# Shaping a nanobody against a bacterial CoA-binding protein

The target is a bacterial CoA-binding protein, or possibly one domain of it. The site combines largely hydrophobic strand residues with a helix and tail at the C-terminus.

Target sequence: MGAKGPQTRIAVVGASTNPEKYGNIIVNNLKSKGYTVYPVNPKAKEIAGLRVYPSLAEVPRPVDVVNVVTPPPVSLKVLEEADRLGFPLIWFQEGSFDDKVLELLEKTRIEGIVEACIMVVTSWEGLPD

Starting nanobody (VHH): DVQLVESGGGVVQPGGSLRLSCVASGYISSINIMGWYRQAPGKEREKVAHIITRVLELYADSAKGRFTISRDESKNTVYLQMNSLRPEDTAAYYCRARELSPKKGYWGQGTLVTVSS

Folding the sequences together gives this model.
Amino acid sequence: MGAKGPQTRIAVVGASTNPEKYGNIIVNNLKSKGYTVYPVNPKAKEIAGLRVYPSLAEVPRPVDVVNVVTPPPVSLKVLEEADRLGFPLIWFQEGSFDDKVLELLEKTRIEGIVEACIMVVTSWEGLPD
Amino acid sequence: DVQLVESGGGVVQPGGSLRLSCVASGYISSINIMGWYRQAPGKEREKVAHIITRVLELYADSAKGRFTISRDESKNTVYLQMNSLRPEDTAAYYCRARELSPKKGYWGQGTLVTVSS
Repeated sequence: MGAKGPQTRIAVVGASTNPEKYGNIIVNNLKSKGYTVYPVNPKAKEIAGLRVYPSLAEVPRPVDVVNVVTPPPVSLKVLEEADRLGFPLIWFQEGSFDDKVLELLEKTRIEGIVEACIMVVTSWEGLPD
Repeated sequence: DVQLVESGGGVVQPGGSLRLSCVASGYISSINIMGWYRQAPGKEREKVAHIITRVLELYADSAKGRFTISRDESKNTVYLQMNSLRPEDTAAYYCRARELSPKKGYWGQGTLVTVSS
């Protein structure tokens, strides 16, 4: 039995094949930290050597964190889907939410994180005091 | 406001174990990060372990493999299970809770851990 590597499973919605986009940077960063990462993108087949899922519905369960790096109108639809599917935690990256997203989040049972970068908060040096 | 109360400190021999508890009261629904810091006499306070929500655990190098942080299902309580304790783990241990938006932080009063023969 391996005791190494995080047990946390993270879906990254808005994952990208473009290395200059946060959707690629986040996937690589979380993978390098040893998390189980499920990139979500409607078209790509592989990102950072990982299998890509076309939607949240197709991501293997359980998922501990849904990390969202999409424009707010897309994020709103992602939130609606996450609520319907019963995901427990959603984490919106900077620029990925607006007032409509926040208003809907308050009406769901989903725990939400906003205004924080998952890459920073999951690094020891970036953890806020 | 949030109030934090630690317990579980004490005196233990090297190689022993202790479990620290920190109970949060007040408005805790926005508390995203809970964790433990420690301060030995004459030293700066240092991070020991943090847990983001209930799922993302981070540890200082000195704690990895020996300490385990967890948070109960209700999110009212965070624990630090400390195994294989060493004299250099002797310190006051402080619970820390924080909100990420808006950024706010709360400290407990501390609980003393002494590891000696």

Numbering runs sequentially along each chain, without an antibody scheme. Each step makes swaps in the parent, the best binder so far. All structures and outcomes here come from a structural model and, though plausible, have not been checked by experiment.

## 1. Glu57Pro and Leu58Glu

In the binder's CDR2, Glu57 has no steady partner, while Leu58 rests against target Thr122, Ser123 and Trp124. What happens with Glu57Pro and Leu58Glu?

The predicted effect is negative, and the starting design stays the parent. The variant cannot be placed reliably, so its contacts are unknown. Charge may suit Leu58's surroundings poorly, or proline may strain the backbone.

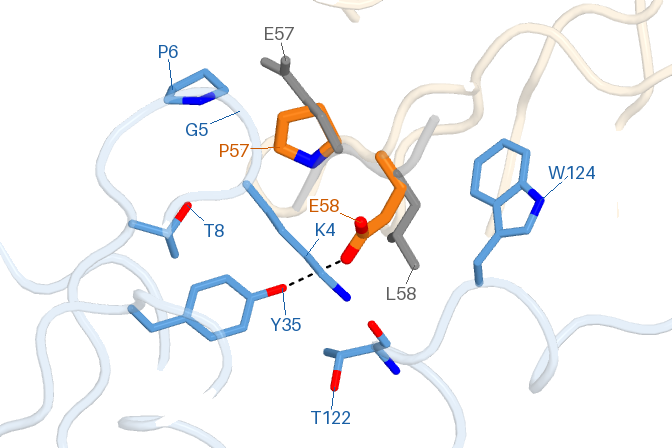
Leu58Glu and Glu57Pro near target Tyr35, Thr122 and Trp124, with old side chains gray, new ones orange and target residues blue. Here and below, any dashes link polar atoms that lie close in one sampled model; a bond that most other predictions lack is treated as absent in the text.

## 2. Val55Phe and Leu56Phe

Binder Val55 touches target Asp64 and hydrogen-bonds through its backbone to Thr8. Its neighbor Leu56 meets target Thr8, Tyr35, Trp91 and Thr122. How do Val55Phe and Leu56Phe fare?

The pair is predicted to strengthen binding and is carried forward. Both positions keep their partners, with Phe55 adding target Val65 and Leu89, and Phe56 adding target Ile10 and Val65. The larger rings probably cover the hydrophobic strands more fully, though their contributions cannot be separated here.

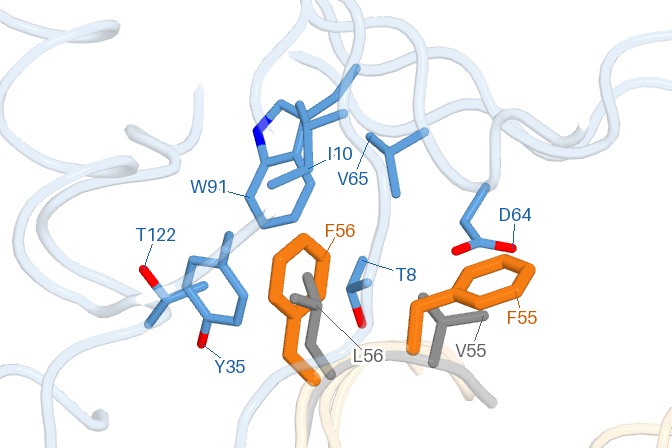
Val55Phe and Leu56Phe beside target Thr8, Ile10, Tyr35, Asp64 and Val65.

## 3. Phe56Val and Tyr59Phe

Binder Phe56 sits among target Thr8, Ile10, Tyr35, Val65, Trp91 and Thr122, whereas Tyr59 only grazes target Trp124. What follows from Phe56Val and Tyr59Phe?

This is a far poorer predicted binder. Val56 reaches only target Tyr35, and Phe59 stays peripheral. The likelier cause is that valine is too short to fill the space the ring occupied.

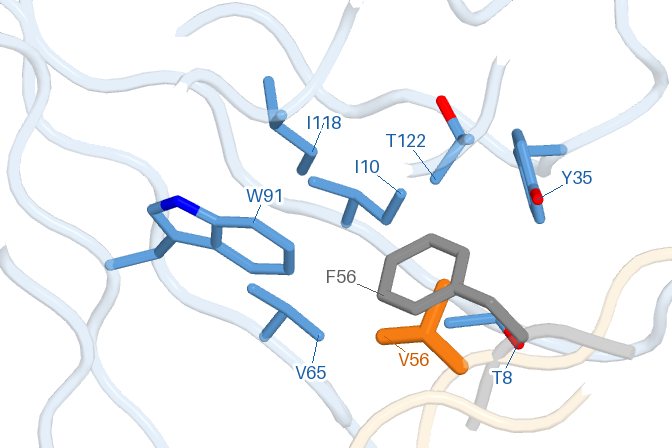
Phe56Val amid target Ile10, Tyr35, Val65 and Trp91.

## 4. Tyr59Gly and Arg98Asp

Binder Tyr59 brushes target Trp124. In CDR3, Arg98 lies against target Pro128 and Asp129, hydrogen-bonding to the latter's backbone. What do Tyr59Gly and Arg98Asp do?

They are predicted to be strongly deleterious, and no dependable binding arrangement emerges. Aspartate might repel target Asp129, while glycine might loosen the binder's own fold.

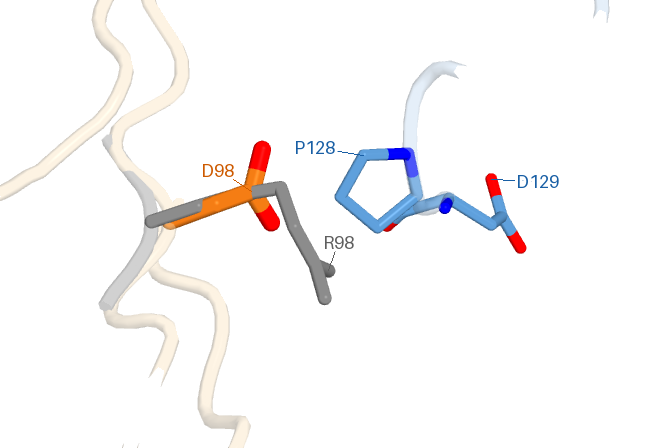
Arg98Asp near target Pro128 and Asp129, with the variant overlaid on the parent's pose.

## 5. Phe55Val, Phe56Leu and Leu58Glu

Binder Phe55 and Phe56 cover the strands around target Val65, and Leu58 meets target Thr122, Trp124 and Leu127. How does a variant with Phe55Val, Phe56Leu and Leu58Glu compare?

Binding is predicted to weaken. Val55 loses target Val65 and Leu89, Leu56 keeps only target Thr8 and Tyr35, and Glu58 loses target Leu127. Reduced hydrophobic burial across CDR2 is a plausible reason.

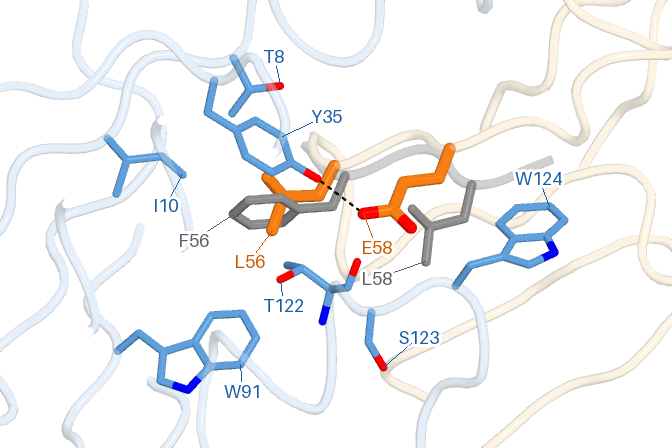
Phe56Leu and Leu58Glu with target Thr8, Tyr35, Thr122 and Trp124.

## 6. Asn32Leu and Ile52Val

Asn32 in CDR1 hardly reaches target Ile113, while Ile52 in CDR2 contacts target Trp91, Val121 and Leu127. What comes of Asn32Leu with Ile52Val?

The predicted effect is positive, making this the new parent. Leu32 settles against target Ile113, and Val52 keeps target Trp91 and Val121 but gives up Leu127. Offering isoleucine a nonpolar partner in place of an amide may explain the gain, although neither swap is tested alone.

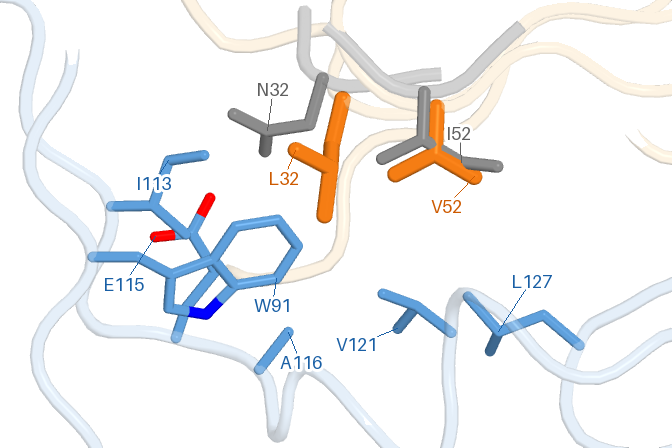
Asn32Leu and Ile52Val near target Trp91, Ile113, Val121 and Leu127.

## 7. Phe55Val, Tyr59Phe and Arg96Gln

In this parent, Phe55 touches target Asp64 and Leu89, Tyr59 skims target Trp124, and Arg96 hydrogen-bonds to the backbone of target Asp129. What is expected from Phe55Val, Tyr59Phe and Arg96Gln?

The set is predicted to be neutral, so the parent stands. Val55 retains the backbone bond to target Thr8 and reaches Val65 and Leu89. Gln96 hydrogen-bonds to target Asp129, and Phe59 remains marginal. A smaller hydrophobic residue may therefore suffice at 55 when Phe56 is present.

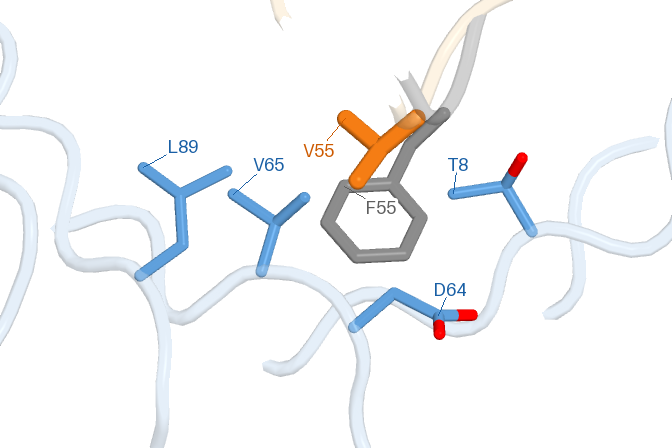
Phe55Val beside target Thr8, Asp64, Val65 and Leu89.

## 8. Phe55Asn, Arg96His and Arg98Met

Binder Phe55 leans on target Asp64 and Leu89, while Arg96 and Arg98 both bond to the backbone of target Asp129. Where do Phe55Asn, Arg96His and Arg98Met lead?

They are predicted to weaken binding greatly. The binder shifts, Asn55 keeps only its backbone bond to target Thr8, and His96 and Met98 touch just target Pro128. Losing nonpolar contact at 55 together with both bonds to the tail may unsettle the interface.

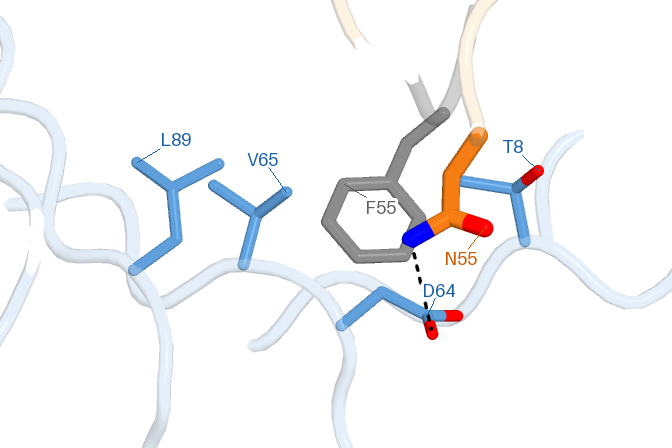
Phe55Asn with target Thr8, Asp64, Val65 and Leu89.

## 9. His50Val and Leu58Val

Binder His50 and Leu58 both contact target Trp124, and Leu58 also meets target Thr122. What is the effect of His50Val and Leu58Val?

The result is a poorer predicted binder. Val50 touches target Leu127 instead, while Val58 keeps its partners and adds that same leucine. Binder Lys47 loses its hydrogen bond to the backbone of target Trp124, which may mean the shorter side chains seat the helix end less well.

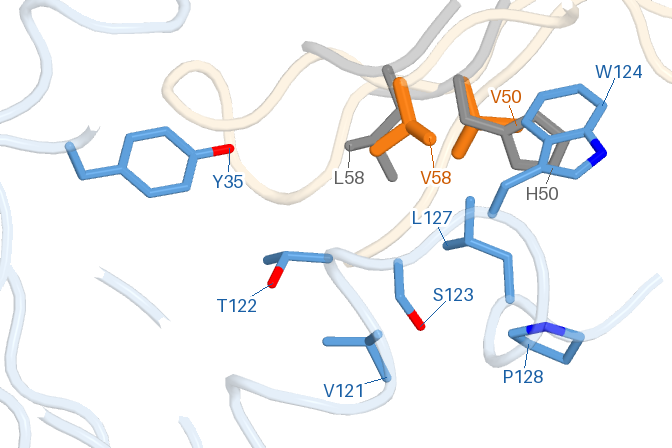
His50Val and Leu58Val near target Thr122, Trp124 and Leu127.

## 10. Arg98Leu, Leu100Val and Ser101Gly

In CDR3, Arg98 engages target Pro128 and Asp129, while Leu100 contacts target Glu115 and Ser101 just brushes it. How do Arg98Leu, Leu100Val and Ser101Gly turn out?

Together they are predicted to be beneficial, and all three enter the parent. Leu98 keeps only target Pro128, and contacts at 100 and 101 change little. Binder Lys47 gains a salt bridge to target Asp129 and contact with Leu127, so the benefit may come indirectly, from a better fit between tail and framework.

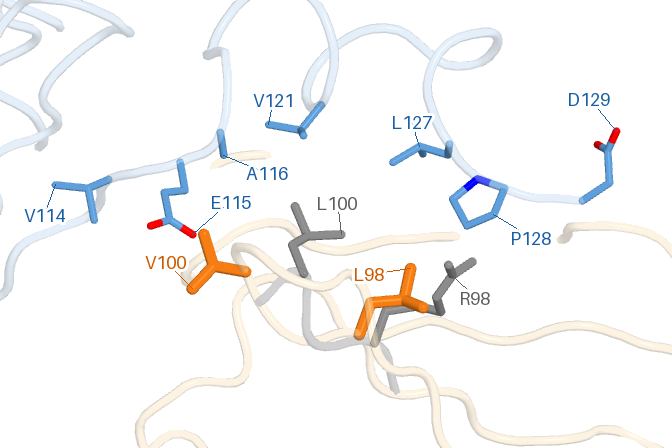
Arg98Leu and Leu100Val with target Glu115, Pro128 and Asp129.

## 11. Phe56Leu and Leu58Phe

Binder Phe56 now meets target Thr8, Ile10, Tyr35, Val65 and Thr122, and Leu58 meets target Thr122, Trp124 and Leu127. What if they trade side chains, through Phe56Leu and Leu58Phe?

The predicted effect is strongly negative. Leu56 holds only target Thr8 and Tyr35, Phe58 loses target Leu127, and binder Lys47 loses its salt bridge. A ring at 58 apparently cannot replace one reaching the strands from 56.

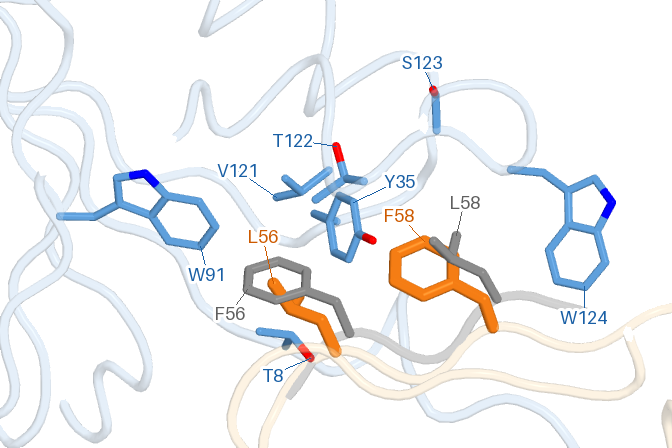
Phe56Leu and Leu58Phe among target Thr8, Tyr35, Thr122 and Trp124.

## 12. Thr53Phe, Tyr59Met and Lys103Tyr

Binder Thr53 touches target Leu89, Tyr59 grazes target Trp124, and Lys103 has no lasting contact. What results from Thr53Phe, Tyr59Met and Lys103Tyr?

These swaps are predicted to be deleterious. Phe53 adds target Glu111, Tyr103 finds target Pro128, and Met59 stays peripheral. However, binder Tyr37 and Lys47 lose contact with target Asp129, including the salt bridge, which may outweigh the additions.

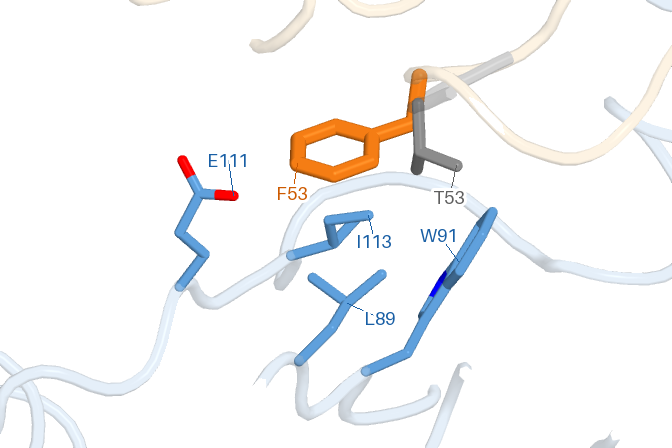
Thr53Phe beside target Leu89, Trp91, Glu111 and Ile113.

## 13. Leu32Phe and Tyr59Lys

Binder Leu32 lies against target Ile113 and Val121, with Tyr59 at the edge of target Trp124. How does the design respond to Leu32Phe and Tyr59Lys?

Predicted binding weakens sharply. Phe32 has no steady target contact, Lys59 makes only glancing ones, and binder Lys47 loses its salt bridge. The ring may not fit where leucine does, though lysine at 59 could also contribute.

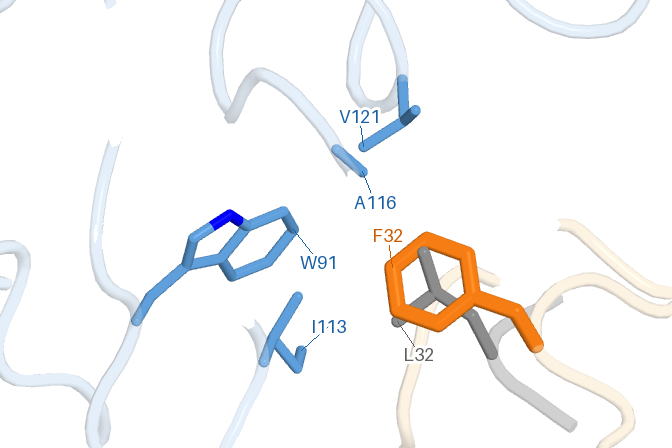
Leu32Phe near target Trp91, Ile113, Ala116 and Val121.

## 14. Leu32Gln, Phe56Leu and Leu58Val

Binder Leu32 contacts target Ile113 and Val121, Phe56 reaches in to target Ile10 and Val65, and Leu58 spans target Thr122, Trp124 and Leu127. What do Leu32Gln, Phe56Leu and Leu58Val bring?

They give a much poorer predicted binder. Gln32 merely skims target Glu111 and Ile113, Leu56 exchanges target Ile10 and Val65 for Trp91 and Ile118, and Val58 loses target Leu127. New hydrogen bonds elsewhere seem unable to offset a looser hydrophobic fit.

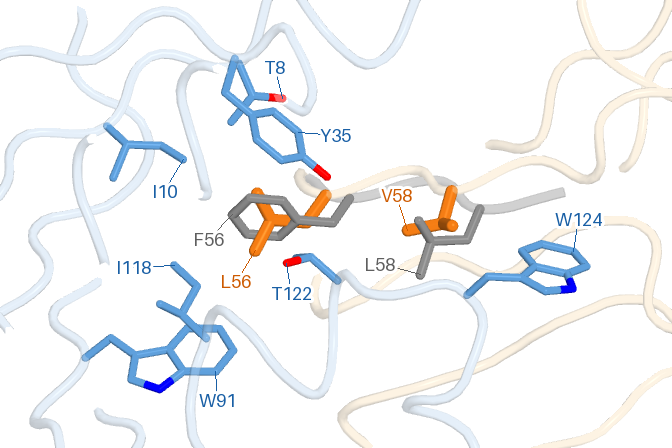
Phe56Leu and Leu58Val with target Ile10, Trp91, Ile118 and Trp124.

## 15. Phe55Gly and Leu58Pro

Binder Phe55 covers target Asp64, Val65 and Leu89, while Leu58 adjoins target Thr122, Trp124 and Leu127. What happens after Phe55Gly and Leu58Pro?

The pair is predicted to be highly deleterious. The binder's placement is too uncertain for contacts to explain why. Glycine removes a side chain and proline restricts the backbone, so either could distort CDR2.

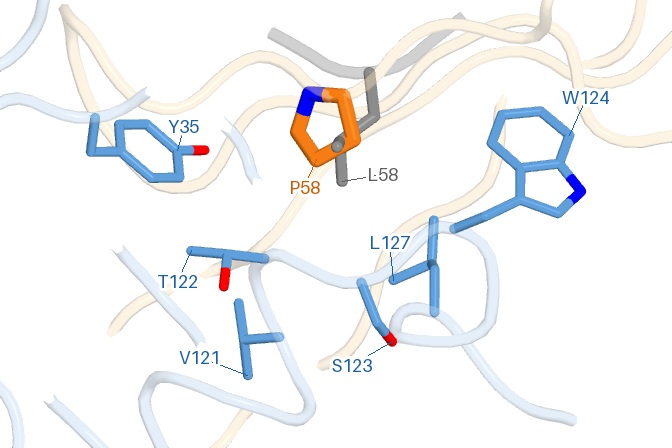
Leu58Pro near target Thr122, Trp124 and Leu127.

## 16. Leu32Asn, Phe55Tyr and Gly101Arg

Binder Leu32 meets target Ile113 and Val121, Phe55 meets target Asp64, Val65 and Leu89, and Gly101 scarcely reaches target Glu115. How do Leu32Asn, Phe55Tyr and Gly101Arg compare with the parent?

Their predicted effect is negative. Arg101 forms a salt bridge with target Glu115 and Tyr55 keeps the same partners, but Asn32 loses target Val121. That loss, or the cost of burying tyrosine's hydroxyl, may exceed what the charge pair offers.

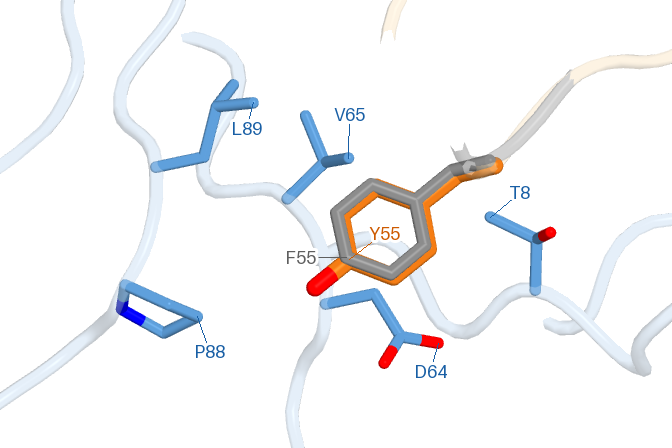
Phe55Tyr beside target Asp64, Val65, Pro88 and Leu89.

## 17. Thr53Leu and Tyr59Phe

Binder Thr53 rests on target Leu89, and Tyr59 lightly touches target Trp124. What follows from Thr53Leu and Tyr59Phe?

Predicted binding is about the same, and the parent is retained. Leu53 adds target Trp91, while Phe59 stays marginal. Binder Phe55 loses target Leu89 and binder Lys75 loses its salt bridge to target Glu111, so gains and losses may cancel.

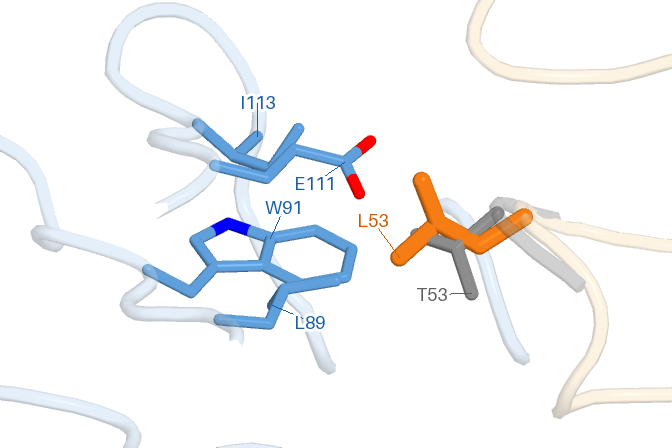
Thr53Leu with target Leu89, Trp91, Glu111 and Ile113.

## 18. Leu32Trp, Phe56Leu and Tyr59Phe

Binder Leu32 sits on target Ile113 and Val121, Phe56 nestles by target Ile10, Tyr35 and Val65, and Tyr59 brushes target Trp124. What comes of Leu32Trp, Phe56Leu and Tyr59Phe?

The predicted effect is large and negative, with no trustworthy arrangement to inspect. Tyr59Phe appears in both neutral variants, so excess bulk at 32 and loss of the ring at 56 are likelier causes.

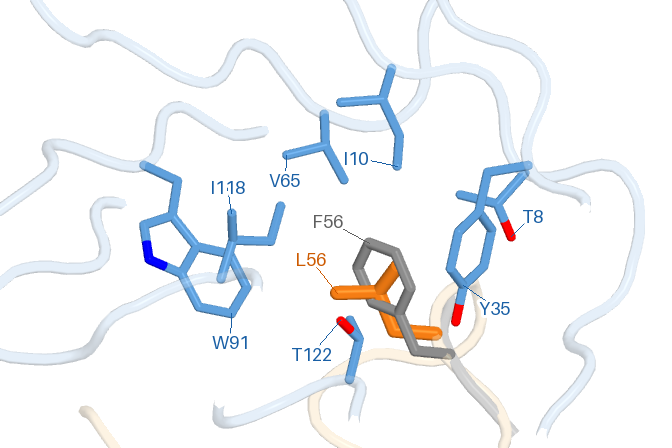
Phe56Leu amid target Ile10, Tyr35, Val65 and Trp91.

## The resulting design

The best design comes from step 10 and is a far better predicted binder than the start, with a confidently modelled interface. It carries Asn32Leu, Ile52Val, Val55Phe, Leu56Phe, Arg98Leu, Leu100Val and Ser101Gly.

Final sequence: DVQLVESGGGVVQPGGSLRLSCVASGYISSILIMGWYRQAPGKEREKVAHIVTRFFELYADSAKGRFTISRDESKNTVYLQMNSLRPEDTAAYYCRALEVGPKKGYWGQGTLVTVSS

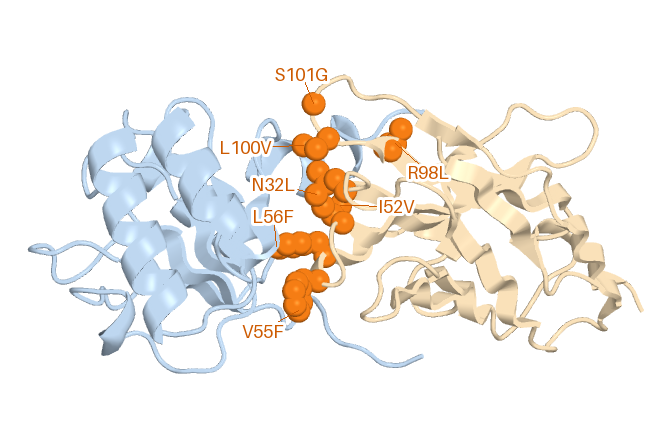
The whole final complex, with the target pale blue, the binder pale orange and side chains that differ from the start as orange spheres.

## What this target wants

The predictions favor a closely fitted hydrophobic surface centered on CDR2, although grouped swaps leave each position's role an inference. The clearest preference is phenylalanine at binder position 56, reaching target Ile10, Tyr35 and Val65. Position 55 suits phenylalanine or valine, with its backbone bonded to target Thr8. Leucine is favored at 32, against target Ile113 and Val121, and at 58, against target Thr122, Trp124 and Leu127. Valine serves at 52, beside target Trp91 and Val121.

Around this core, the favored design pairs binder Lys47 with target Asp129 and binder Lys75 with target Glu111. Binder Tyr37 and Arg96 hydrogen-bond to the tail's backbone, and Leu98 rests on target Pro128. Leucine at 53 and phenylalanine at 59 appear tolerated.

The predictions argue against shrinking binder position 56, putting polar or aromatic residues at 32, using polar residues or glycine at 55, replacing Leu58, or placing an acid at 98. They also disfavor adding contacts at the rim when these come at the expense of the hydrophobic core or the hold on the target's tail.